# Substitutions in a minibinder directed at a plant procollagen-proline 4-dioxygenase

The target is a procollagen-proline 4-dioxygenase from green plants (Viridiplantae), an enzyme that hydroxylates proline residues. The site is a largely hydrophobic β-sheet surface with an accessible edge strand and flanking loops.

Target sequence: MNVVFFGFTENGEDIQVLRYEHGQKYDPHFDYFADKVNIARGGHRIATVLMYLSDVERGGETVFPSAEEPPRRRGAPAKDESLSECARKGVAVKPRKGDALLFFSLHPDATPDTSSLHAGCPVLEGEKWSATKWIHVDSFDKIVGSQDHCTDENERCEKWAALGECTKNPEYMVGTAGLSGYCRKSCKVC

Starting minibinder, 94 residues: GIPVYIIIRPTDDGIAVVLNPNFLEMWEKFPEKTKDIIEKAIGGVAEVFYETDDDDDEVFDKLIELLQSLFGDDGDSFIDEDDDDDDRDLFDDD

The two are predicted to dock like this:
Amino acid sequence: MNVVFFGFTENGEDIQVLRYEHGQKYDPHFDYFADKVNIARGGHRIATVLMYLSDVERGGETVFPSAEEPPRRRGAPAKDESLSECARKGVAVKPRKGDALLFFSLHPDATPDTSSLHAGCPVLEGEKWSATKWIHVDSFDKIVGSQDHCTDENERCEKWAALGECTKNPEYMVGTAGLSGYCRKSCKVC
Amino acid sequence: GIPVYIIIRPTDDGIAVVLNPNFLEMWEKFPEKTKDIIEKAIGGVAEVFYETDDDDDEVFDKLIELLQSLFGDDGDSFIDEDDDDDDRDLFDDD
């Protein structure tokens, strides 16, 4: 699998371009916990934009294996029979050239969304190209440690602090040496 | 639970958004700063696909140029992962 990154100066990581050949896949994972360097720069990933750059004849779906299907409306078609066996294991999105999939890895209260577990199903026929942008809850270009940054950036910070999120999710609530927290005032770290 | 996602799809008339049922309810609960960041990202995605053409031979090169023009170019990082899936993560593990 070939990976190309492009550097950007805004709220997010470099765009990752991936090429999947026949049989290549991506195992189930969460985007929530980025590597320690990226957490220190911009916090946890809250959202992912996955851009499908090619059609794939068979396979290559994005599947959410821990997700529940929404209730089916009367008259809605049955599950798409063209889905691969891998994709049938959850909520699936077929790659379509020109589509972008935006999904969240955190709930609005900054707790992990376990339904966001996702995988890239094996490419069975054709070739898959995708581009991924990971979006963080804070800017990569922010300078951390300013005493001016003693604020709450979310109206729910007081509630989340009362529920113990300052300890459970300290990177989002409090921050790190290289990253501003969203709820520093409510967590009383300044 | 039901994942919070949308599909952004370019059309002849502009951009269609295909929602899962949970998205709109959950969207309103996110902080405004977070929503602003996401809306900017959606705009950038729209520019990427709005500029593509039907010629598959040139789509990738044009996309790379467009991504560089819309999101900037601080430098290149290259990560080459093996085909056999020994790595369990999309990211480089340090």
């Amino acid at each position: 699998m070939n990976v190309v990154f492009f550097g950007f100066t805004e709220n997010g990581e470099d765009i990752q371009v991936l090429r999947y050949e026949h049989g290549q896949k991506y195992d189930p994972h969460f985007d929530y916990f980025a590597d320690k360097v990226n957490i220190a720069r911009g916090g946890h990933r809250i959202a992912t934009v996955l851009m499908y750059l090619s059609d794939v004849e068979r396979g290559g779906e994005t599947v959410f294996p821990s997700a529940e299907e929404p209730p089916r409306r009367r008259g809605a078609p049955a599950k798409d029979e063209s889905l691969s066996e891998c994709a049938r294991k959850g909520v699936a999105v077929k790659p379509r050239k020109g589509d972008a999939l935006l999904f969240f890895s955190l709930h609005p209260d900054a707790t992990p969304d376990t339904s966001s577990l996702h995988a890239g199903c094996p490419v069975l026929e054709g070739e898959k190209w995708s581009a991924t942008k990971w979006i963080h809850v804070d800017s990569f270009d922010k300078i951390v440690g300013s005493q001016d940054h003693c604020t709450d950036e979310n109206e729910r910070c007081e509630k989340w602090a009362a529920l113990g999120e300052c300890t459970k999710n300290p990177e989002y609530m409090v921050g790190t040496a290289g990253l501003s927290g969203y709820c520093r005032k409510s967590c009383k770290v300044c | 639970g039901i994942p919070v996602y949308i599909i952004i799809r370019p059309t002849d008339d502009g951009i269609a958004v295909v929602l899962n049922p949970n998205f709109l309810e959950m969207w309103e609960k996110f902080p405004e700063k977070t929503k602003d960041i996401i809306e900017k990202a959606i705009g950038g995605v729209a520019e990427v696909f709005y500029e593509t053409d039907d010629d598959d031979d040139e789509v990738f090169d044009k996309l790379i140029e467009l991504l560089q023009s819309l999101f900037g170019d601080d430098g290149d990082s290259f990560i080459d992962e093996d085909d056999d899936d020994d790595d369990r993560d999309l990211f480089d593990d340090d």

Initially, binder residues Val4, Ile6 and Ile8 form backbone hydrogen bonds with target Phe104, Leu102 and Ala100, respectively. Binder Phe23, Trp27 and Phe30 gather around target Phe104, and the binder's second helix lies across the sheet. All structures and binding changes described here are computational predictions, not experimental observations.

## 1. Val4Met, Val59Leu, Phe91Glu

The predicted effect of Val4Met, Val59Leu and Phe91Glu on binding is detrimental. Just ahead of the binder strand, Met4 keeps valine's hydrogen bond and packing with target Phe104 and also reaches target Pro108. Binder loop positions 59 and 91 make no lasting contact before or after. The binder adopts a different pose, and the local contacts do not explain the loss. The starting design remains the running best.

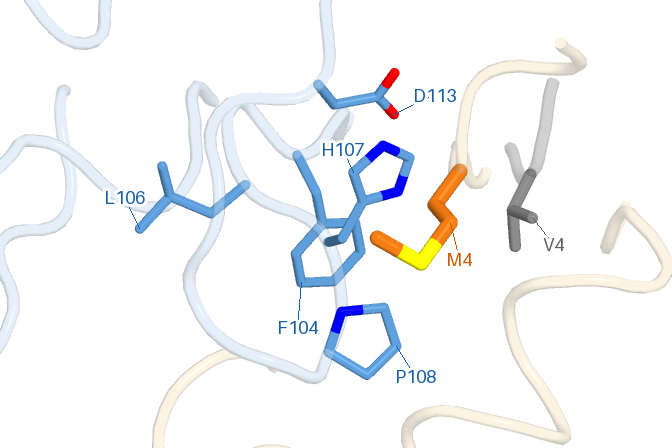
Val4Met near target Phe104, His107 and Pro108, with the old side chain gray, the new one orange and target residues blue. Only one of the repeated predictions is pictured each time, with dashes for its possible hydrogen bonds; the description keeps to bonds found in a majority of the models.

## 2. Val4Phe, Lys29Phe, Glu81Asp

The computed outcome of Val4Phe, Lys29Phe and Glu81Asp for engagement of the target is a loss. In the running best, binder Val4 meets target Phe104, Lys29 in the first helix rests on target Pro108, and loop residue Glu81 grazes target Tyr26. The variant cannot be placed reliably, so its contacts are unknown. The added rings may crowd the interface.

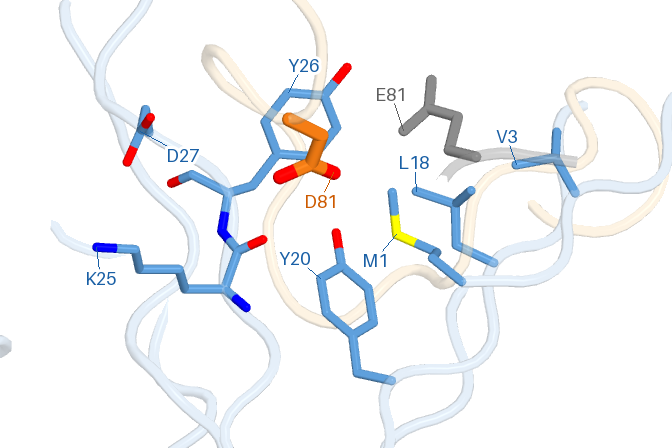
Glu81Asp near target Lys25, Tyr26 and Asp27, with the variant laid onto the earlier design's pose.

## 3. Arg9Asp, Ile64Trp, Leu67Val

The expected effect of Arg9Asp, Ile64Trp and Leu67Val on affinity is unfavorable. Arg9, on the binder strand, forms a salt bridge with target Asp99 despite lying against the like-charged target Arg96. Binder positions 64 and 67, in the third helix, have no stable contacts at this stage. No dependable pose emerges, but an aspartate facing target Asp99 would plausibly turn attraction into repulsion.

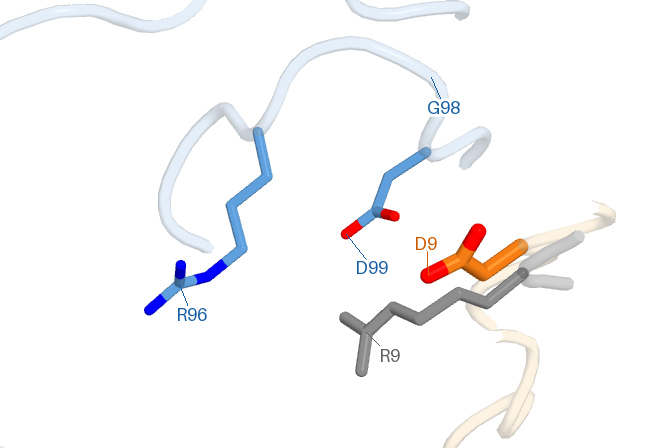
Arg9Asp with target Arg96, Gly98 and Asp99.

## 4. Lys29Tyr, Arg88Asn, Asp89Ile

The Lys29Tyr, Arg88Asn, Asp89Ile mutant is predicted to bind less avidly than the running best. Binder Tyr29 leans on target Pro108 as lysine did, and both tail positions remain unengaged. The pose shifts, bringing binder Tyr5 against target Val91. These contacts offer no clear cause for the decline.

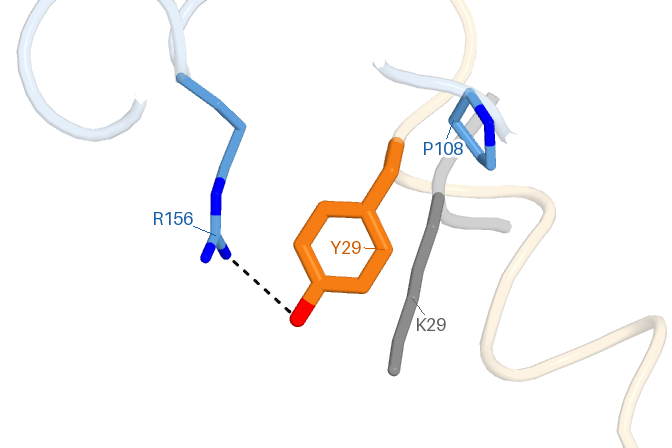
Lys29Tyr with target Pro108 and Arg156.

## 5. Pro3Ile, Pro10Lys, Gly72Glu

For the Pro3Ile, Pro10Lys, Gly72Glu variant, the modelled interface binds better. In the binder's N-terminal loop, Ile3 retains proline's contacts with target Phe64, Ala67 and Ser115 and adds target Val91 and Ser116. On the strand, Lys10 makes a backbone hydrogen bond with target Gly98, which proline only rested against. Binder loop position 72 stays out of the interface.

Proline lacks an amide hydrogen and restricts the backbone, so replacing it may let the strand pairing extend, although no substitution is isolated here. As the pose shifts, binder Tyr5 gains target Val93 and binder Val45 gains target Lys133, while binder Val4 loses its hold on target Phe104. This variant becomes the running best.

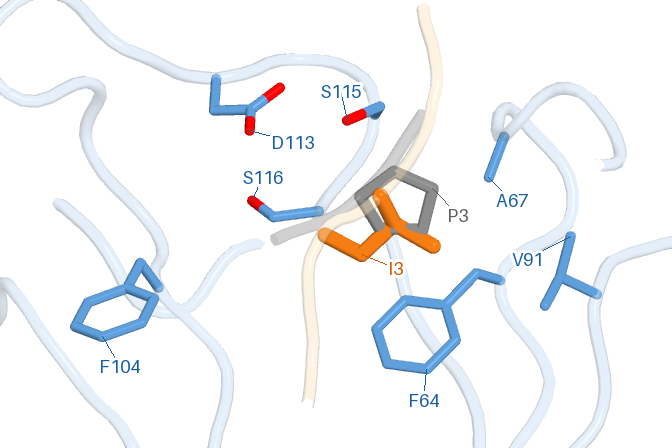
Pro3Ile among target Phe64, Ala67, Val91, Ser115 and Ser116.

## 6. Tyr5Trp, Phe23Asp, Val45Ser, Asp94Asn

The Tyr5Trp, Phe23Asp, Val45Ser, Asp94Asn variant is dropped, with far worse predicted binding. Beforehand, binder Tyr5 covers target Val93, Leu101 and Phe103, and binder Phe23 covers target Leu102 and Phe104. Binder Val45 meets target Met51 and Lys133, and the terminal Asp94 pairs with target Lys94. The variant's placement is uncertain. Polar groups at two hydrophobic contacts are a likely cost, possibly compounded by the larger ring and the neutralized salt-bridge partner.

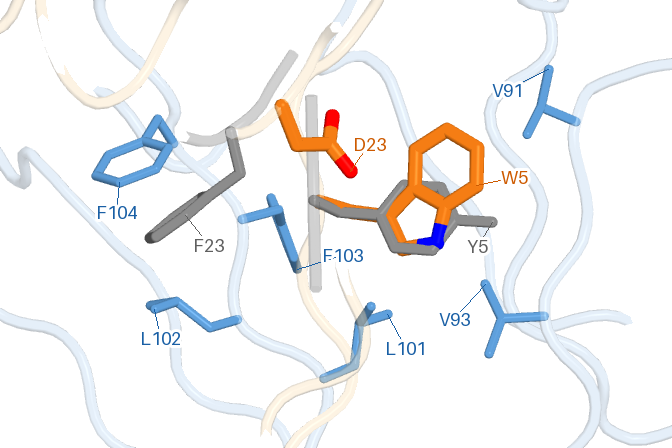
Tyr5Trp and Phe23Asp with target Val93 and Leu101 through Phe104.

## 7. Arg9Lys, Ala41Ile, Val45Ile

The effect of Arg9Lys, Ala41Ile and Val45Ile on binding is computed to be detrimental. Binder Lys9 preserves the salt bridge to target Asp99 but leaves target Arg96. In the second helix, Ile41 touches target Ile135 as alanine did, whereas Ile45 gives up target Met51 and Lys133 and only skims target Val49 and Ala100. The shifted pose gains contacts with target Pro70 and His107 but loses those with target Val91 and Val93. The bulkier side chains may keep the helix from seating closely.

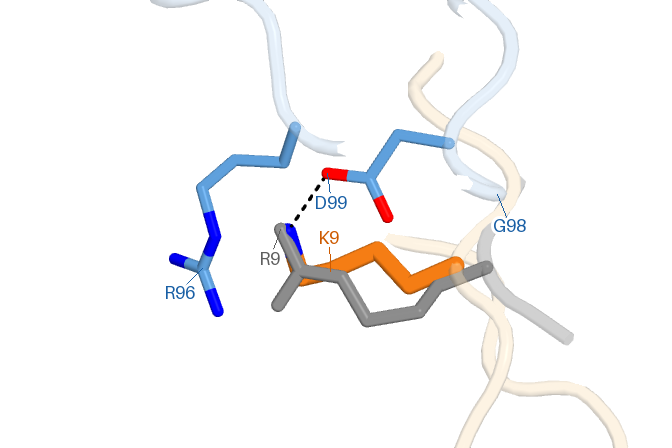
Arg9Lys with target Arg96, Gly98 and Asp99.

## 8. Ile6Leu, Ile7Phe, Ile37Met

The predicted outcome of Ile6Leu, Ile7Phe and Ile37Met is a large loss of engagement. On the running best's strand, Ile6 hydrogen-bonds to and lies against target Leu102, and Ile7 contacts target Asp99. Ile37, in the second helix, meets target Asn11 and Val137. A ring at position 7 might disturb strand pairing, but without a trustworthy pose the cause is unresolved.

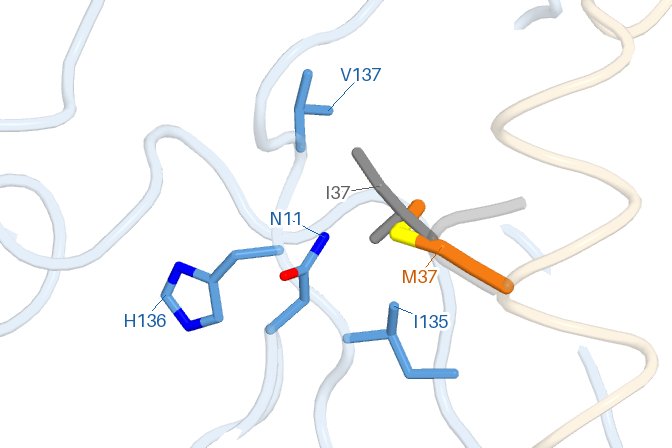
Ile37Met with target Asn11, Ile135, His136 and Val137.

## 9. Val4Leu, Lys10Ala, Ala41Leu

The modelled effect of Val4Leu, Lys10Ala and Ala41Leu on affinity is adverse. Binder Leu4 restores the backbone hydrogen bond to target Phe104, but Ala10 loses the one to target Gly98. Binder position 41 moves from target Ile135 to Val49 and Lys133, while binder Val45 and Phe49 each shed contacts. Alanine can form the same backbone bonds as lysine, so the missing bond may reflect the shifted pose.

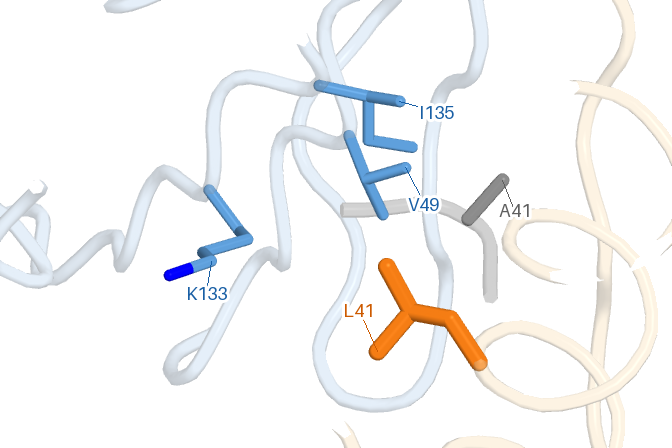
Ala41Leu with target Val49, Lys133 and Ile135, the old binder laid onto the new pose.

## 10. Arg9Phe, Ile42Asp, Val48Trp

The Arg9Phe, Ile42Asp, Val48Trp mutant is expected to bind far less avidly than the running best. Its pose is undetermined, but phenylalanine cannot reproduce arginine's salt bridge with target Asp99. In the second helix, Asp42 puts a charge where isoleucine brushed target Val49 and Leu102, and Trp48 adds bulk where valine met target Phe6 and Ile15. Any of these could contribute.

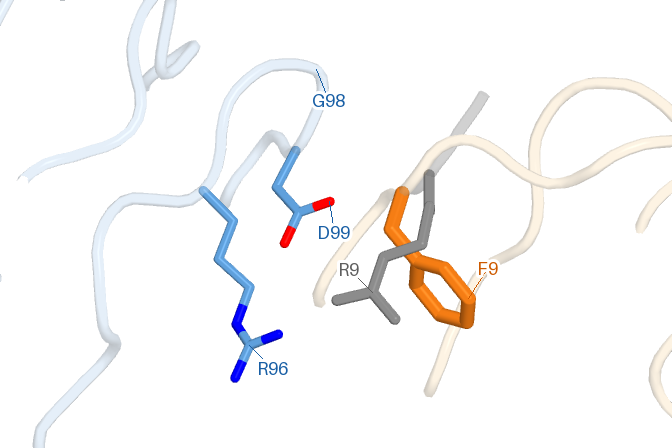
Arg9Phe with target Arg96, Gly98 and Asp99.

## 11. Lys40Leu, Phe49Asp, Asp92Glu

For the Lys40Leu, Phe49Asp, Asp92Glu variant, the interface is predicted to bind worse. Phe49, in the binder's second helix, sits among target Met51, Leu53, Gly98, Asp99 and Ala100, and aspartate keeps none of these contacts. Binder position 40 loses a marginal contact with target Asn11, and tail position 92 remains free. Withdrawal from this largely nonpolar patch is the likeliest cost.

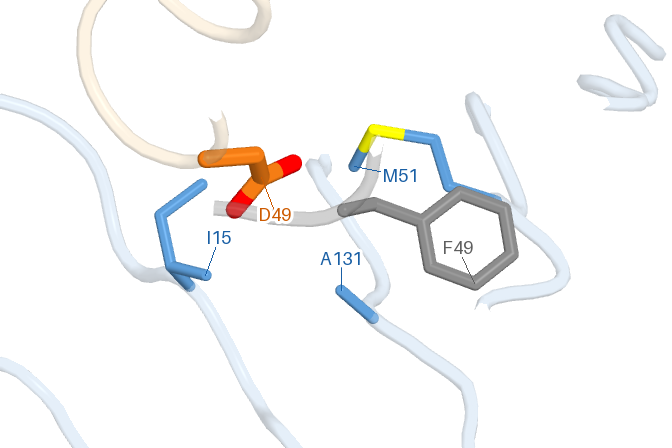
Phe49Asp with target Ile15, Met51 and Ala131, the old binder laid onto the new pose.

## 12. Phe23Tyr, Lys40Glu, Phe49Gln, Phe91Leu

The Phe23Tyr, Lys40Glu, Phe49Gln, Phe91Leu variant is set aside, with weaker computed binding. Binder Tyr23 keeps target Phe104 but loses Leu102. Binder Glu40, Gln49 and Leu91 make no persistent contacts, and binder Val45 leaves target Met51 and Lys133. Neutral glutamine disengages as aspartate did, suggesting that position 49 needs hydrophobic character.

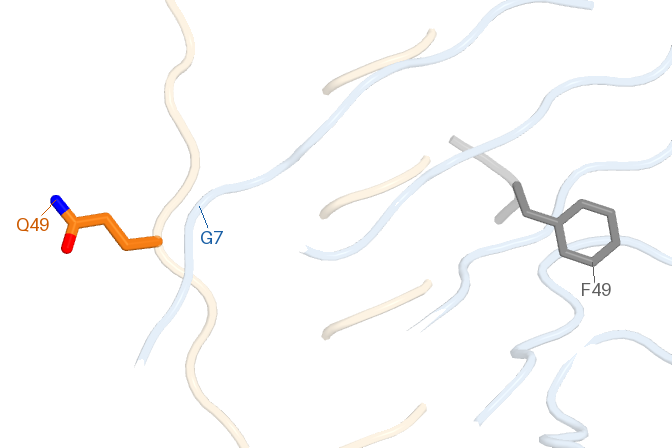
Phe49Gln with target Gly7, the old binder laid onto the new pose.

## 13. Lys10Arg, Ile42Asp, Tyr50Arg

The predicted effect of Lys10Arg, Ile42Asp and Tyr50Arg on binding is detrimental. Binder Arg10 keeps the backbone bond to target Gly98 and adds packing there. In the second helix, Asp42 retains only a slight contact with target Val49, and Arg50 loses tyrosine's hydrogen bond to the backbone of target Ala100. That lost bond and the new charges beside a nonpolar surface are plausible causes.

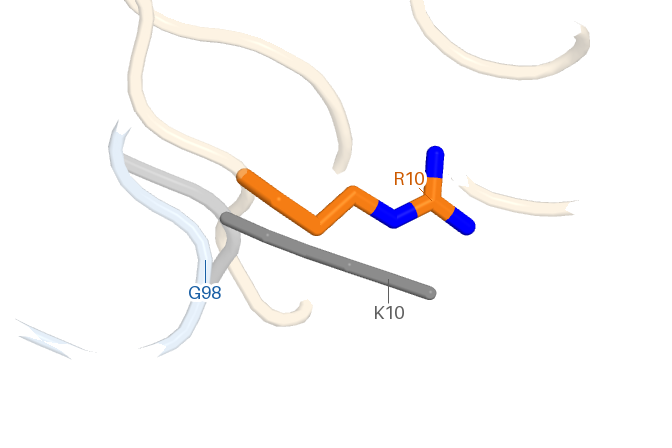
Lys10Arg with target Gly98.

## 14. Ile37Lys, Val48Phe, Phe49Leu

The computed outcome of Ile37Lys, Val48Phe and Phe49Leu for engagement of the target is an improvement. All lie in the second helix, and the binder takes a different pose. Lys37 exchanges contacts with target Asn11 and Val137 for a salt bridge to target Glu13, packing against Ile135 and a hydrogen bond to the His136 backbone. Lysine suits this boundary, having a nonpolar stem and a charged tip.

Binder position 48 moves from target Phe6 and Ile15 to Met51 and Leu53, previously covered by binder Phe49, while Leu49 keeps only target Gly98. The aromatic role thus appears to pass to the neighboring position. Individual contributions are not separable, and all three substitutions are carried forward.

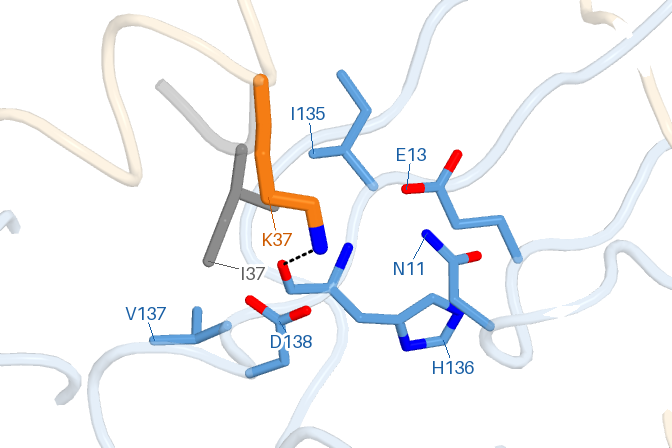
Ile37Lys with target Asn11, Glu13, Ile135, His136 and Val137.

## 15. Ile2Arg, Ile6Leu, Thr34Val, Phe60Ser

The expected effect of Ile2Arg, Ile6Leu, Thr34Val and Phe60Ser on affinity is beneficial. In the second helix, Thr34 hardly reached target Ile46, whereas the similarly sized but nonpolar Val34 settles against target Val137 and Phe140, a plausible source of the gain. Binder Leu6 preserves the hydrogen bond and packing with target Leu102, suggesting that it was not solely responsible for the loss in variant 8.

In the binder's loops, position 2 remains peripheral, near target Glu68 and Pro70, and Ser60 gives up a contact with the target's Val4. The shifted pose reconnects the binder's own Val4 with target Phe104 and moves binder Ile3 from target Val91 to Phe103. This variant becomes the running best.

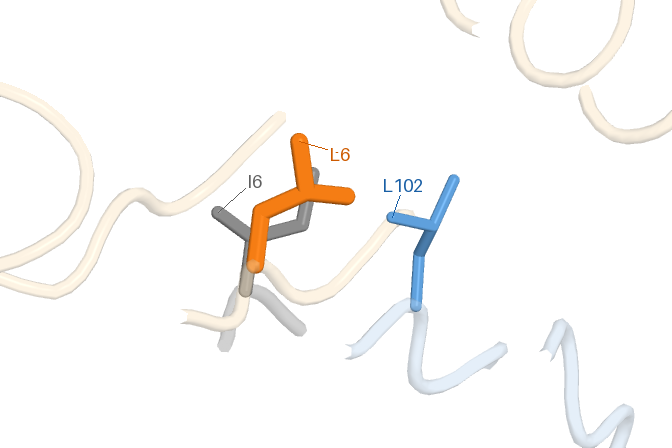
Ile6Leu with target Leu102.

## 16. Arg2Asn, Ile8Tyr, Arg9Ala, Leu63Trp

The Arg2Asn, Ile8Tyr, Arg9Ala, Leu63Trp mutant is predicted to bind far less avidly than the running best. Binder Asn2 stays marginal, and Tyr8 keeps isoleucine's interactions with target Ala100, but Ala9 forfeits the salt bridge to target Asp99. In the third helix, position 63 moves from target Leu53 to Asp99 and Ala100. Backbone bonds from binder Gly1 and Val4 to target Glu68 and Phe104 also disappear. The missing salt bridge and looser pairing may together account for the decline.

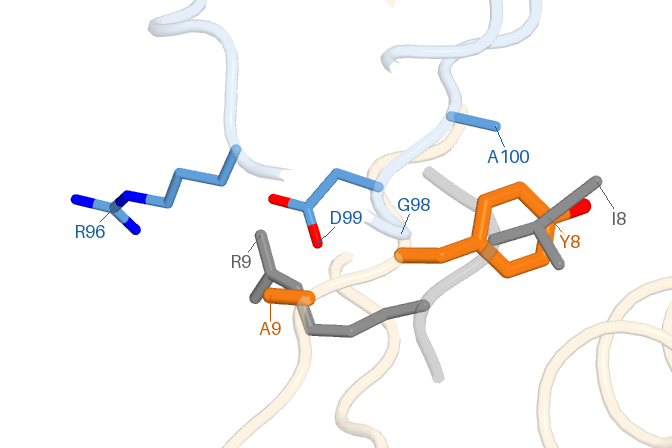
Ile8Tyr and Arg9Ala with target Arg96, Gly98, Asp99 and Ala100.

## Final design

Variant 15 is the overall best, with far better predicted binding than the start and a confidently modelled interface. It carries Ile2Arg, Pro3Ile, Ile6Leu, Pro10Lys, Thr34Val, Ile37Lys, Val48Phe, Phe49Leu, Phe60Ser and Gly72Glu.

Final sequence: GRIVYLIIRKTDDGIAVVLNPNFLEMWEKFPEKVKDKIEKAIGGVAEFLYETDDDDDEVSDKLIELLQSLFEDDGDSFIDEDDDDDDRDLFDDD

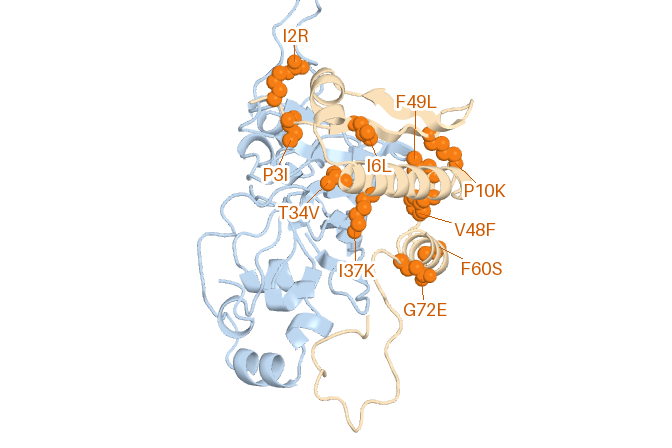
The final complex, with the target pale blue, the binder pale orange and side chains that differ from the start as orange spheres.

## What the target asks of a binder

The predictions favor a binder strand that pairs with target Gly98 through Phe104 using the backbone at positions 4, 6, 8 and 10. They favor isoleucine at 3 and lysine at 10 over the original prolines, and arginine at 9 facing target Asp99. Every variant replacing that arginine fares worse, though each carries other substitutions.

Around the strand, the favored binder keeps aromatic residues at 23, 27 and 30 against target Phe104. Its second helix presents nonpolar side chains at 34, 38, 48 and 49, compact ones at 41 and 45, and lysine at 37 reaching the backbone of target His136. Binder Leu63, Leu67 and Phe71 extend the cover over target Met51 and Leu53, and binder Asp57 pairs with target Lys97.

With the caveat that no substitution is tested alone, the predictions disfavor aspartate at binder positions 9, 23, 42 and 49, polar replacements at 45 and 49, and larger side chains at 4 and 41.